# Minibinder variants against S-adenosylmethionine decarboxylase

The target was S-adenosylmethionine decarboxylase from Myxococcales.

Target sequence: MECDGPSLRDRARVEAFIDTVMGALSLRAAAPRMVHVFPGHAGVTALELLTESHLAIHTFPEHGALTLNLYCCKRRPSFDWAVALREAFGAKRVVVRELRREVEGPRP

Starting binder: SNYLVALAFLLSQAQFLPDGAEDDLHAALMASNSKKKRKAFYKELKKYFKILKKVRKKIFGDAEDVDYAEEMLDQAYAEDNQ

Computed backbone of the complex, before any changes:
């Protein structure tokens, strides 16, 4: 994923993006959000602990990239990651990988 | 907490880890409030950091943030064992 570098160092943008995802997917936090800015290139790590899942993000301003993981135990509506990331960070390329746990034998 | 920083970083990198890592890391997250439970996960978390460091160095040529996050885990381990 390629994004605008300065926005990737902007903690407030990362938090606003998380708010957008939480709202769009009707997710509720189970604990205070953790946000930490790494030394050096000011990459931002953020974690939302949810009642049944988590959303974890780390930005790499030095590479113009962001990685994230949304872990859900239940099915949820699809979400347009490309649009949301473009609006928040100017992302030009978004690769989404979905791990299929619910189709091939969830939880055995 | 230093444990949560390390764990959140690993979770964000799950795409680079072996199959099953997401479930293992999520379990570690669910147990993060308990010192006793955290102690059971440190060896496994260190294993994932070792794997991730290799992958990120190979693909991106550096692993600076991986090293920092692993230091956070090491500090948390030391604190839990004082």
């Amino acid at each position: 994923m390629e994004c605008d570098g300065p926005s990737l160092r902007d903690r407030a943008r990362v938090e606003a993006f998380i708010d957008t995802v939480m709202g769009a997917l009707s997710l509720r936090a189970a604990a205070p959000r953790m946000v930490h800015v790494f030394p050096g290139h000011a990459g931002v790590t953020a974690l939302e602990l949810l009642t049944e899942s988590h959303l974890a993000i780390h930005t790499f301003p030095e590479h113009g990239a962001l990685t994230l993981n949304l872990y859900c135990c239940k099915r949820r509506p699809s979400f347009d990651w490309a649009v949301a990331l473009r609006e928040a960070f100017g992302a030009k390329r978004v690769v989404v990988r979905e791990l299929r746990r619910e189709v091939e034998g969830p939880r055995p | 907490s230093n444990y949560l920083v390390a764990l959140a970083f690993l979770l964000s990198q799950a795409q680079f880890l072996p199959d099953g890592a997401e479930d293992d890391l999520h379990a570690a997250l669910m147990a993060s409030n308990s010192k006793k439970k955290r102690k059971a996960f440190y060896k496994e978390l260190k294993k994932y950091f070792k794997i991730l460091k290799k992958v990120r160095k190979k693909i991106f040529g550096d692993a600076e943030d991986v090293d920092y996050a692993e230091e956070m885990l090491d500090q948390a381990y030391a604190e839990d064992n004082q």

All structures and binding effects below are computed predictions, not experimental findings.

## 1. Positions 11, 15, 62 and 65

The starting binder, the first template, received Leu11 to Tyr, Gln15 to Met, Asp62 to Ser and Asp65 to Ser. Leu11 had packed against target His54, while Gln15 made little contact. Asp62 and Asp65 had hydrogen-bonded to target His63 and His58, respectively.

The variant was expected to be a weaker binder. Tyr11 added contacts, but both aspartate hydrogen bonds disappeared, which may have outweighed that gain.

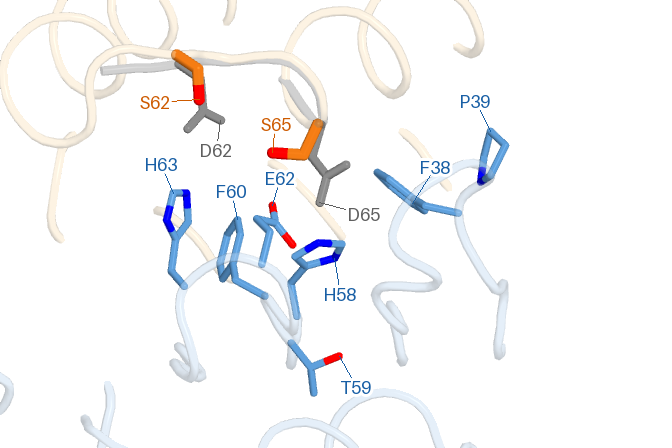
Asp65 to Ser and Asp62 to Ser near target Phe38, His58 and His63, with old side chains gray, new ones orange and target residues blue. Each close-up shows one of several predicted models, with close polar atoms joined by dashes; some don't hold up in repeat predictions, and the text doesn't count them.

## 2. Positions 13 and 23

The changes were Gln13 to Asn in helix 1 and Asp23 to Ser in helix 2. The old residues had hydrogen-bonded to target Thr67 and Tyr71, respectively.

A weaker binder was expected. Both bonds were lost, and Asn13, one carbon shorter than glutamine, probably lacked the necessary reach.

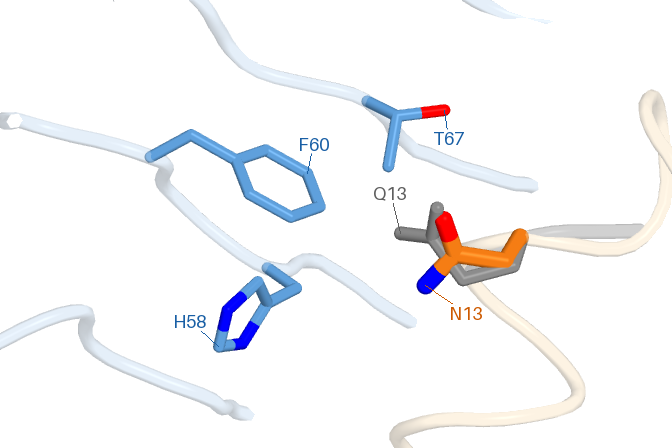
Gln13 to Asn beside target His58, Phe60 and Thr67.

## 3. Positions 65 and 69

Helix 4 took Asp65 to Val and Ala69 to Glu. Both originals had rested on target Phe38, and Asp65 also bonded to target His58.

This variant, too, was expected to bind more weakly. Valine cannot accept that hydrogen bond and lay against target Phe60 instead, while Glu69 made only glancing contact. Charge may have been poorly suited to the aromatic surface.

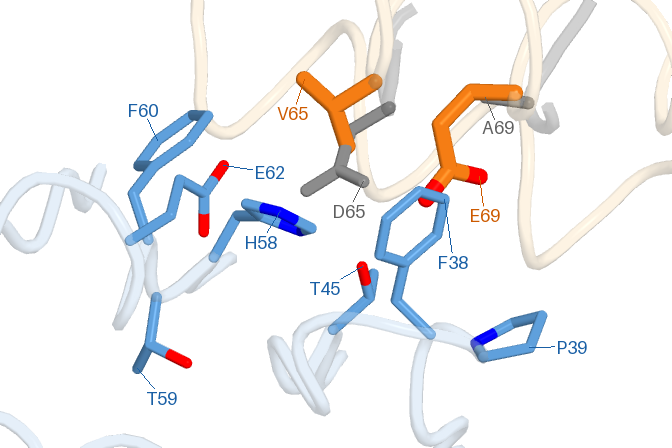
Asp65 to Val and Ala69 to Glu near target Phe38, His58 and Phe60.

## 4. Positions 9 and 56

Phe9 to Leu was paired with Arg56 to Pro. Phe9 had packed against target Phe38 and His58, and Arg56, in helix 3, against target Phe60.

Expected binding was about unchanged, and the template stayed. Leu9 kept both partners, suggesting that a nonaromatic hydrophobe could serve. Pro56 lost contact, but the binder's own Phe60 now met target Phe60.

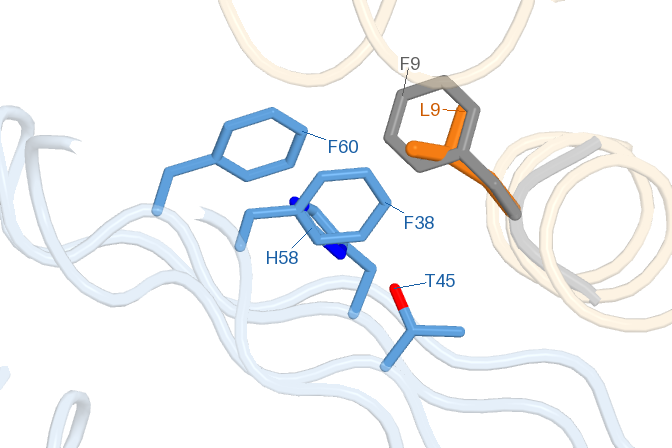
Phe9 to Leu beside target Phe38 and His58.

## 5. Positions 7 and 23

Leu7 to Ala accompanied Asp23 to Ser. Leu7 had no stable target contact, and Asp23 had bonded to target Tyr71.

The variant was expected to be a stronger binder and became the template. Neither new residue steadily touched the target, but binder Leu4 and Val5 gained packing against target Met34, so helix 1 may have settled better. Ser23 had also appeared in variant 2, pointing to Asn13 as the likelier problem there.

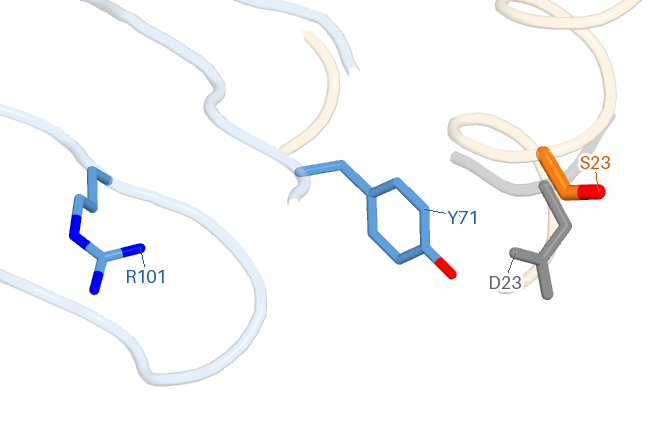
Asp23 to Ser near target Tyr71 and Arg101.

## 6. Positions 13 and 62

This variant carried Gln13 to Tyr and Asp62 to Glu. Gln13 had touched target Phe60 and bonded to target Thr67, while Asp62, in a loop, bonded to target His63.

It was expected to be a weaker binder. Glu62 reached target His63 through a backbone hydrogen bond. Tyr13 kept the packing but lost the bond to Thr67, suggesting that a ring could not replace glutamine's amide.

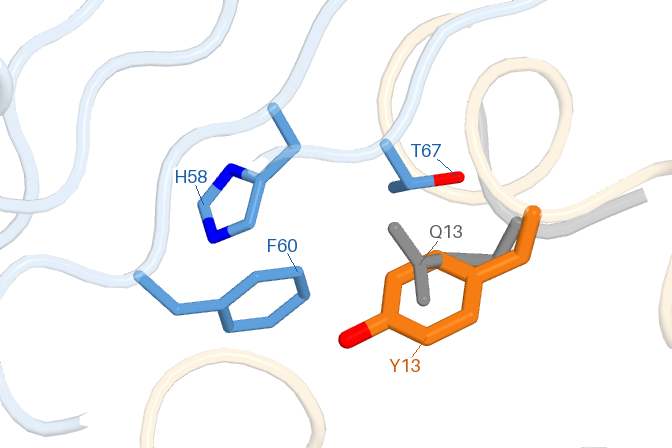
Gln13 to Tyr among target His58, Phe60 and Thr67.

## 7. Positions 8 and 22

Ala8 to Val came with Glu22 to His. Ala8 had sat against target Leu47, and Glu22 had hydrogen-bonded to target Asn69.

Expected binding weakened. Val8 touched more of the target and His22 bonded to target His54, but binder Val5, His26 and Leu29 each lost some packing. The bulkier shapes may have unseated their neighbours.

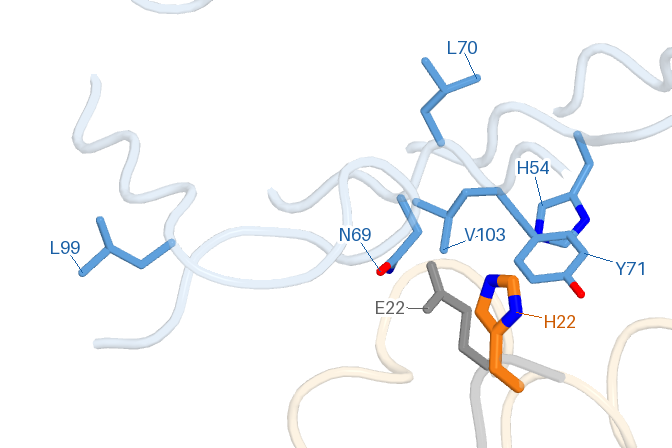
Glu22 to His near target His54, Asn69 and Tyr71.

## 8. Positions 11 and 22

The changes were Leu11 to Ala and Glu22 to Ser. Leu11 had packed against target His54 and Ala56, and Glu22 had bonded to target Asn69.

A stronger binder was expected, and both changes entered the template. Ala11 only grazed the target, while Ser22 kept the hydrogen bond. Binder Ser22, Ser23 and His26 now packed against target Tyr71, and Leu29 against target His54. Smaller side chains plausibly let helix 2 sit closer.

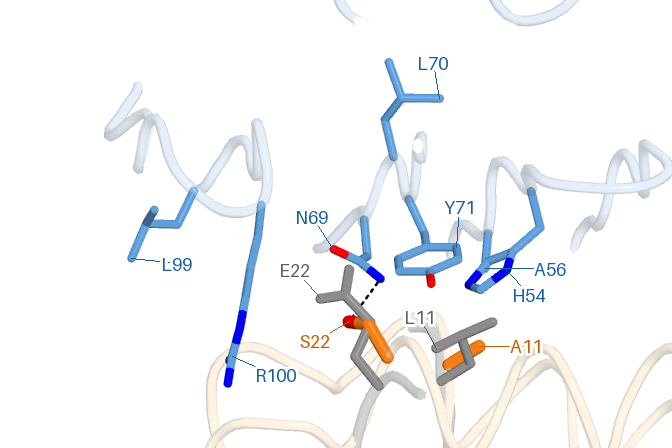
Glu22 to Ser and Leu11 to Ala near target His54, Ala56, Asn69 and Tyr71.

## 9. Positions 13 and 15

Helix 1 received Gln13 to Ala and Gln15 to Met. Gln13 had bonded to target Thr67, while Gln15 now had a backbone hydrogen bond with target Arg97 and touched target Glu104.

The variant was expected to be a weaker binder. Ala13 scarcely reached the target and Met15 had no lasting contact, so losing these polar links was the likely cost.

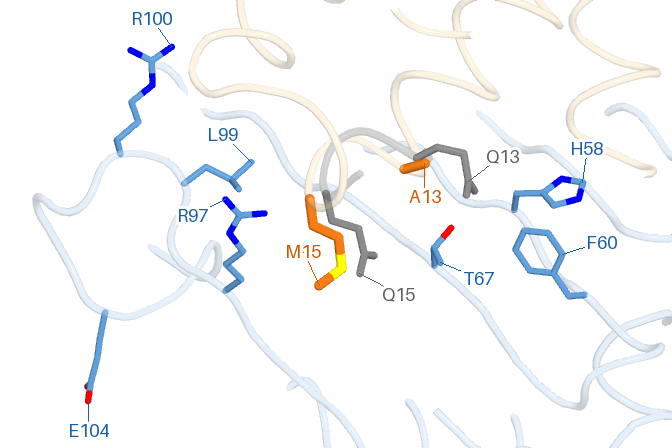
Gln15 to Met and Gln13 to Ala near target Thr67, Arg97 and Glu104.

## 10. Positions 13, 16, 18 and 68

Gln13 to Asn was combined with Phe16 to Trp, Pro18 to Ile and Tyr68 to Leu. Gln13 had bonded to target Thr67, which Phe16 only brushed. Pro18 had no regular partner, and Tyr68 lay against target Phe38 and Pro39.

A much weaker binder was expected. The variant could not be placed reliably on the target, leaving no contacts to explain the result or single out a change.

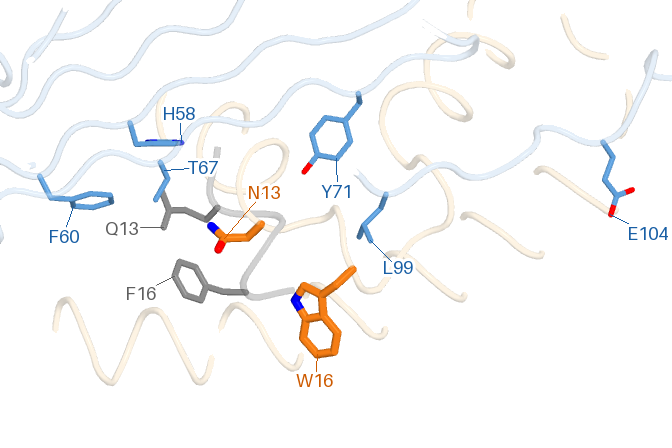
Gln13 to Asn and Phe16 to Trp near target Phe60, Thr67 and Leu99.

## 11. Positions 26, 59, 62 and 64

This variant carried His26 to Gln, Ile59 to Val, Asp62 to Gln and Glu64 to Met. His26 had contacted target Thr51 through His54 and Tyr71, while Ile59 had no steady partner. Asp62 and Glu64 had bonded to target His63 and His41, respectively.

Expected binding stayed about level, so the template was retained. Gln26 hydrogen-bonded along the target backbone from Leu50 to His54, whereas Gln62 and Met64 lost their predecessors' bonds. Gains and losses may have cancelled, or those bonds mattered little.

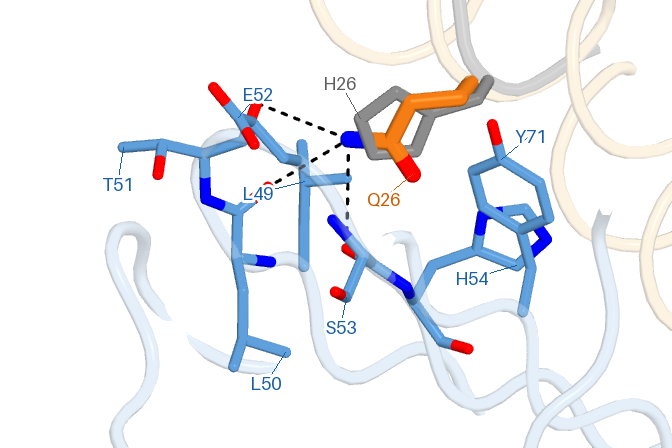
His26 to Gln beside target Leu50 through His54 and Tyr71.

## 12. Positions 9, 29, 62 and 65

The changes were Phe9 to Arg, Leu29 to Thr, Asp62 to Asn and Asp65 to Ser. Phe9 and Asp65 had shared target Phe38 and His58, Leu29 had covered target Leu47, Leu49 and His54, and Asp62 had bonded to target His63.

This was expected to be a far weaker binder, and no dependable binding arrangement emerged. Making two hydrophobic contact residues polar was a plausible but untested cause.

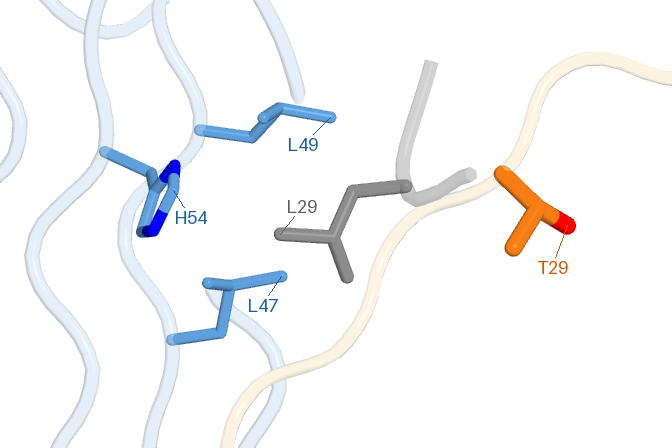
Leu29 to Thr near target Leu47, Leu49 and His54, with the variant superimposed on the template's pose.

## 13. Positions 19 and 29

Asp19 to Glu was paired with Leu29 to Lys. Asp19, in a loop, had formed a salt bridge with target Arg100, and Leu29 had packed against target Leu47, Leu49 and His54.

Much weaker binding was expected. Glu19 lost the salt bridge. Lys29 kept leucine's partners and bonded to target His54, but brought a charge against two leucines, where shedding its surrounding water was probably costly.

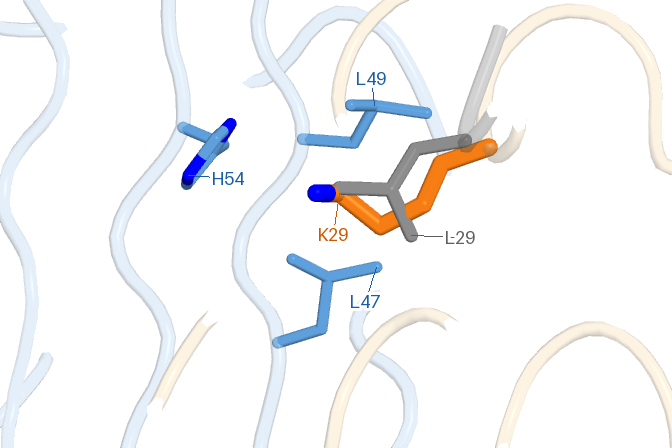
Leu29 to Lys against target Leu47, Leu49 and His54.

## 14. Positions 23 and 68

Ser23 to Asp restored a starting residue, alongside Tyr68 to Glu. Ser23 had touched target Tyr71, and Tyr68 had covered target Phe38 and Pro39.

The variant was expected to be a much weaker binder. Asp23 gained a hydrogen bond and a salt bridge, with target Tyr71 and Arg101. However, Glu68 no longer reached Pro39, and binder Asp65 lost its packing on target Phe38 and His58. Replacing the ring with a charge may have loosened helix 4.

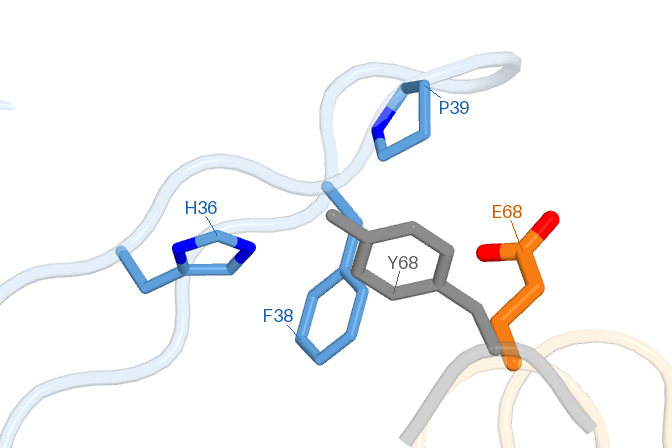
Tyr68 to Glu beside target His36, Phe38 and Pro39.

## 15. Positions 14, 19, 56 and 64

Ala14 to Arg came with Asp19 to Gln, Arg56 to His and Glu64 to Leu. In that order, the old residues had touched target Asn69, formed a salt bridge with target Arg100, packed against target Phe60 and bonded to target His41.

This variant was expected to be a stronger binder and became the template. Arg14 added a salt bridge to target Glu102, a possible source of the gain, and His56 kept its packing. Gln19 and Leu64 gave up their predecessors' interactions, making Lys29 the likelier problem in variant 13.

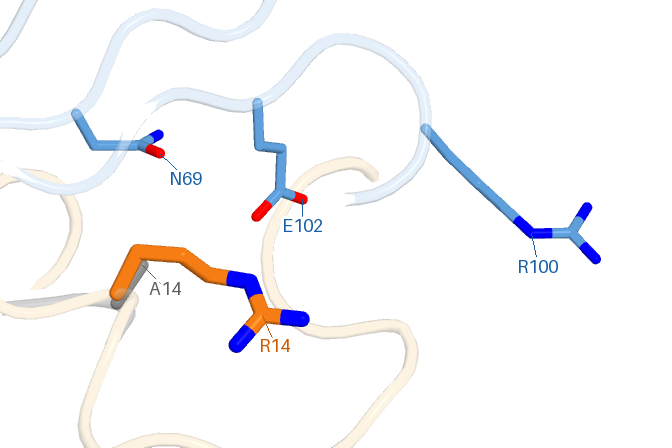
Ala14 to Arg near target Asn69, Arg100 and Glu102.

## 16. Positions 5 and 12

Helix 1 took Val5 to Thr and Ser12 to Ala. Val5 had packed against target Met34, His36 and Phe38, and Ser12 against target Ala56, Ile57 and His58.

A weaker binder was expected. Ala12 kept serine's contacts, but Thr5 lost target Phe38, and the hydrogen bonds from binder Gln13 and Asp65 disappeared. A hydroxyl at position 5 may have suited this nonpolar patch poorly.

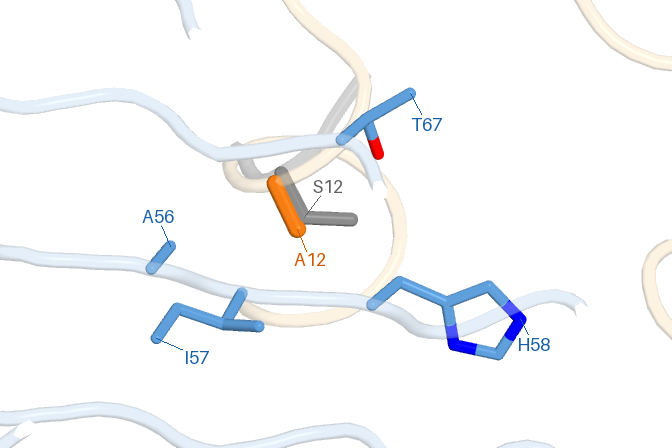
Ser12 to Ala against target Ala56, Ile57, His58 and Thr67.

## What the predictions favored

Variant 15 was the best design, expected to be a far stronger binder than the start. It carried Leu7 to Ala, Leu11 to Ala, Ala14 to Arg, Asp19 to Gln, Glu22 to Ser, Asp23 to Ser, Arg56 to His and Glu64 to Leu.

Final binder: SNYLVAAAFLASQRQFLPQGASSDLHAALMASNSKKKRKAFYKELKKYFKILKKVHKKIFGDALDVDYAEEMLDQAYAEDNQ

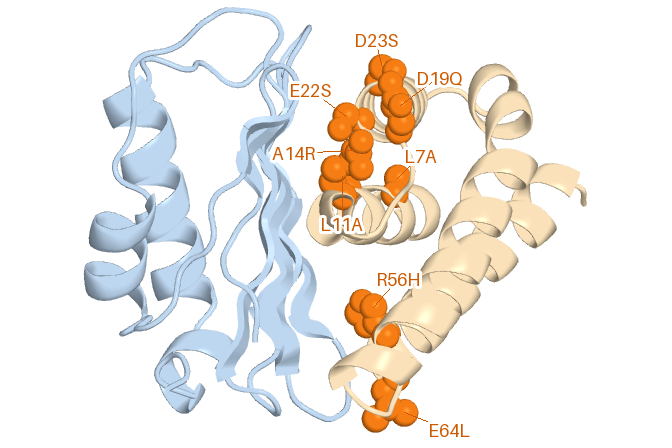
The final complex, with the target pale blue, the binder pale orange and side chains differing from the start as orange spheres.

Changes always came in groups, so preferences at single positions remain inferences. The predictions favored hydrophobic cover for the target's strands: binder Val5, Phe9 and Tyr68 around target Phe38, and binder Leu29 on target Leu47 and Leu49. Small residues suited binder positions 8, 11, 12, 22 and 23, apparently letting the helices lie close.

The favored polar contacts joined binder Gln13 to target Thr67, binder Asp65 to target His58 and binder Arg14 to target Glu102. At binder position 26, His or Gln could bond to the target loop around Thr51.

The predictions argued against charge at binder positions 9, 29, 68 and 69, extra bulk at 8 and 11, and replacing Gln13 or Asp65. New hydrogen bonds or salt bridges did not appear to make up for disturbing the hydrophobic packing.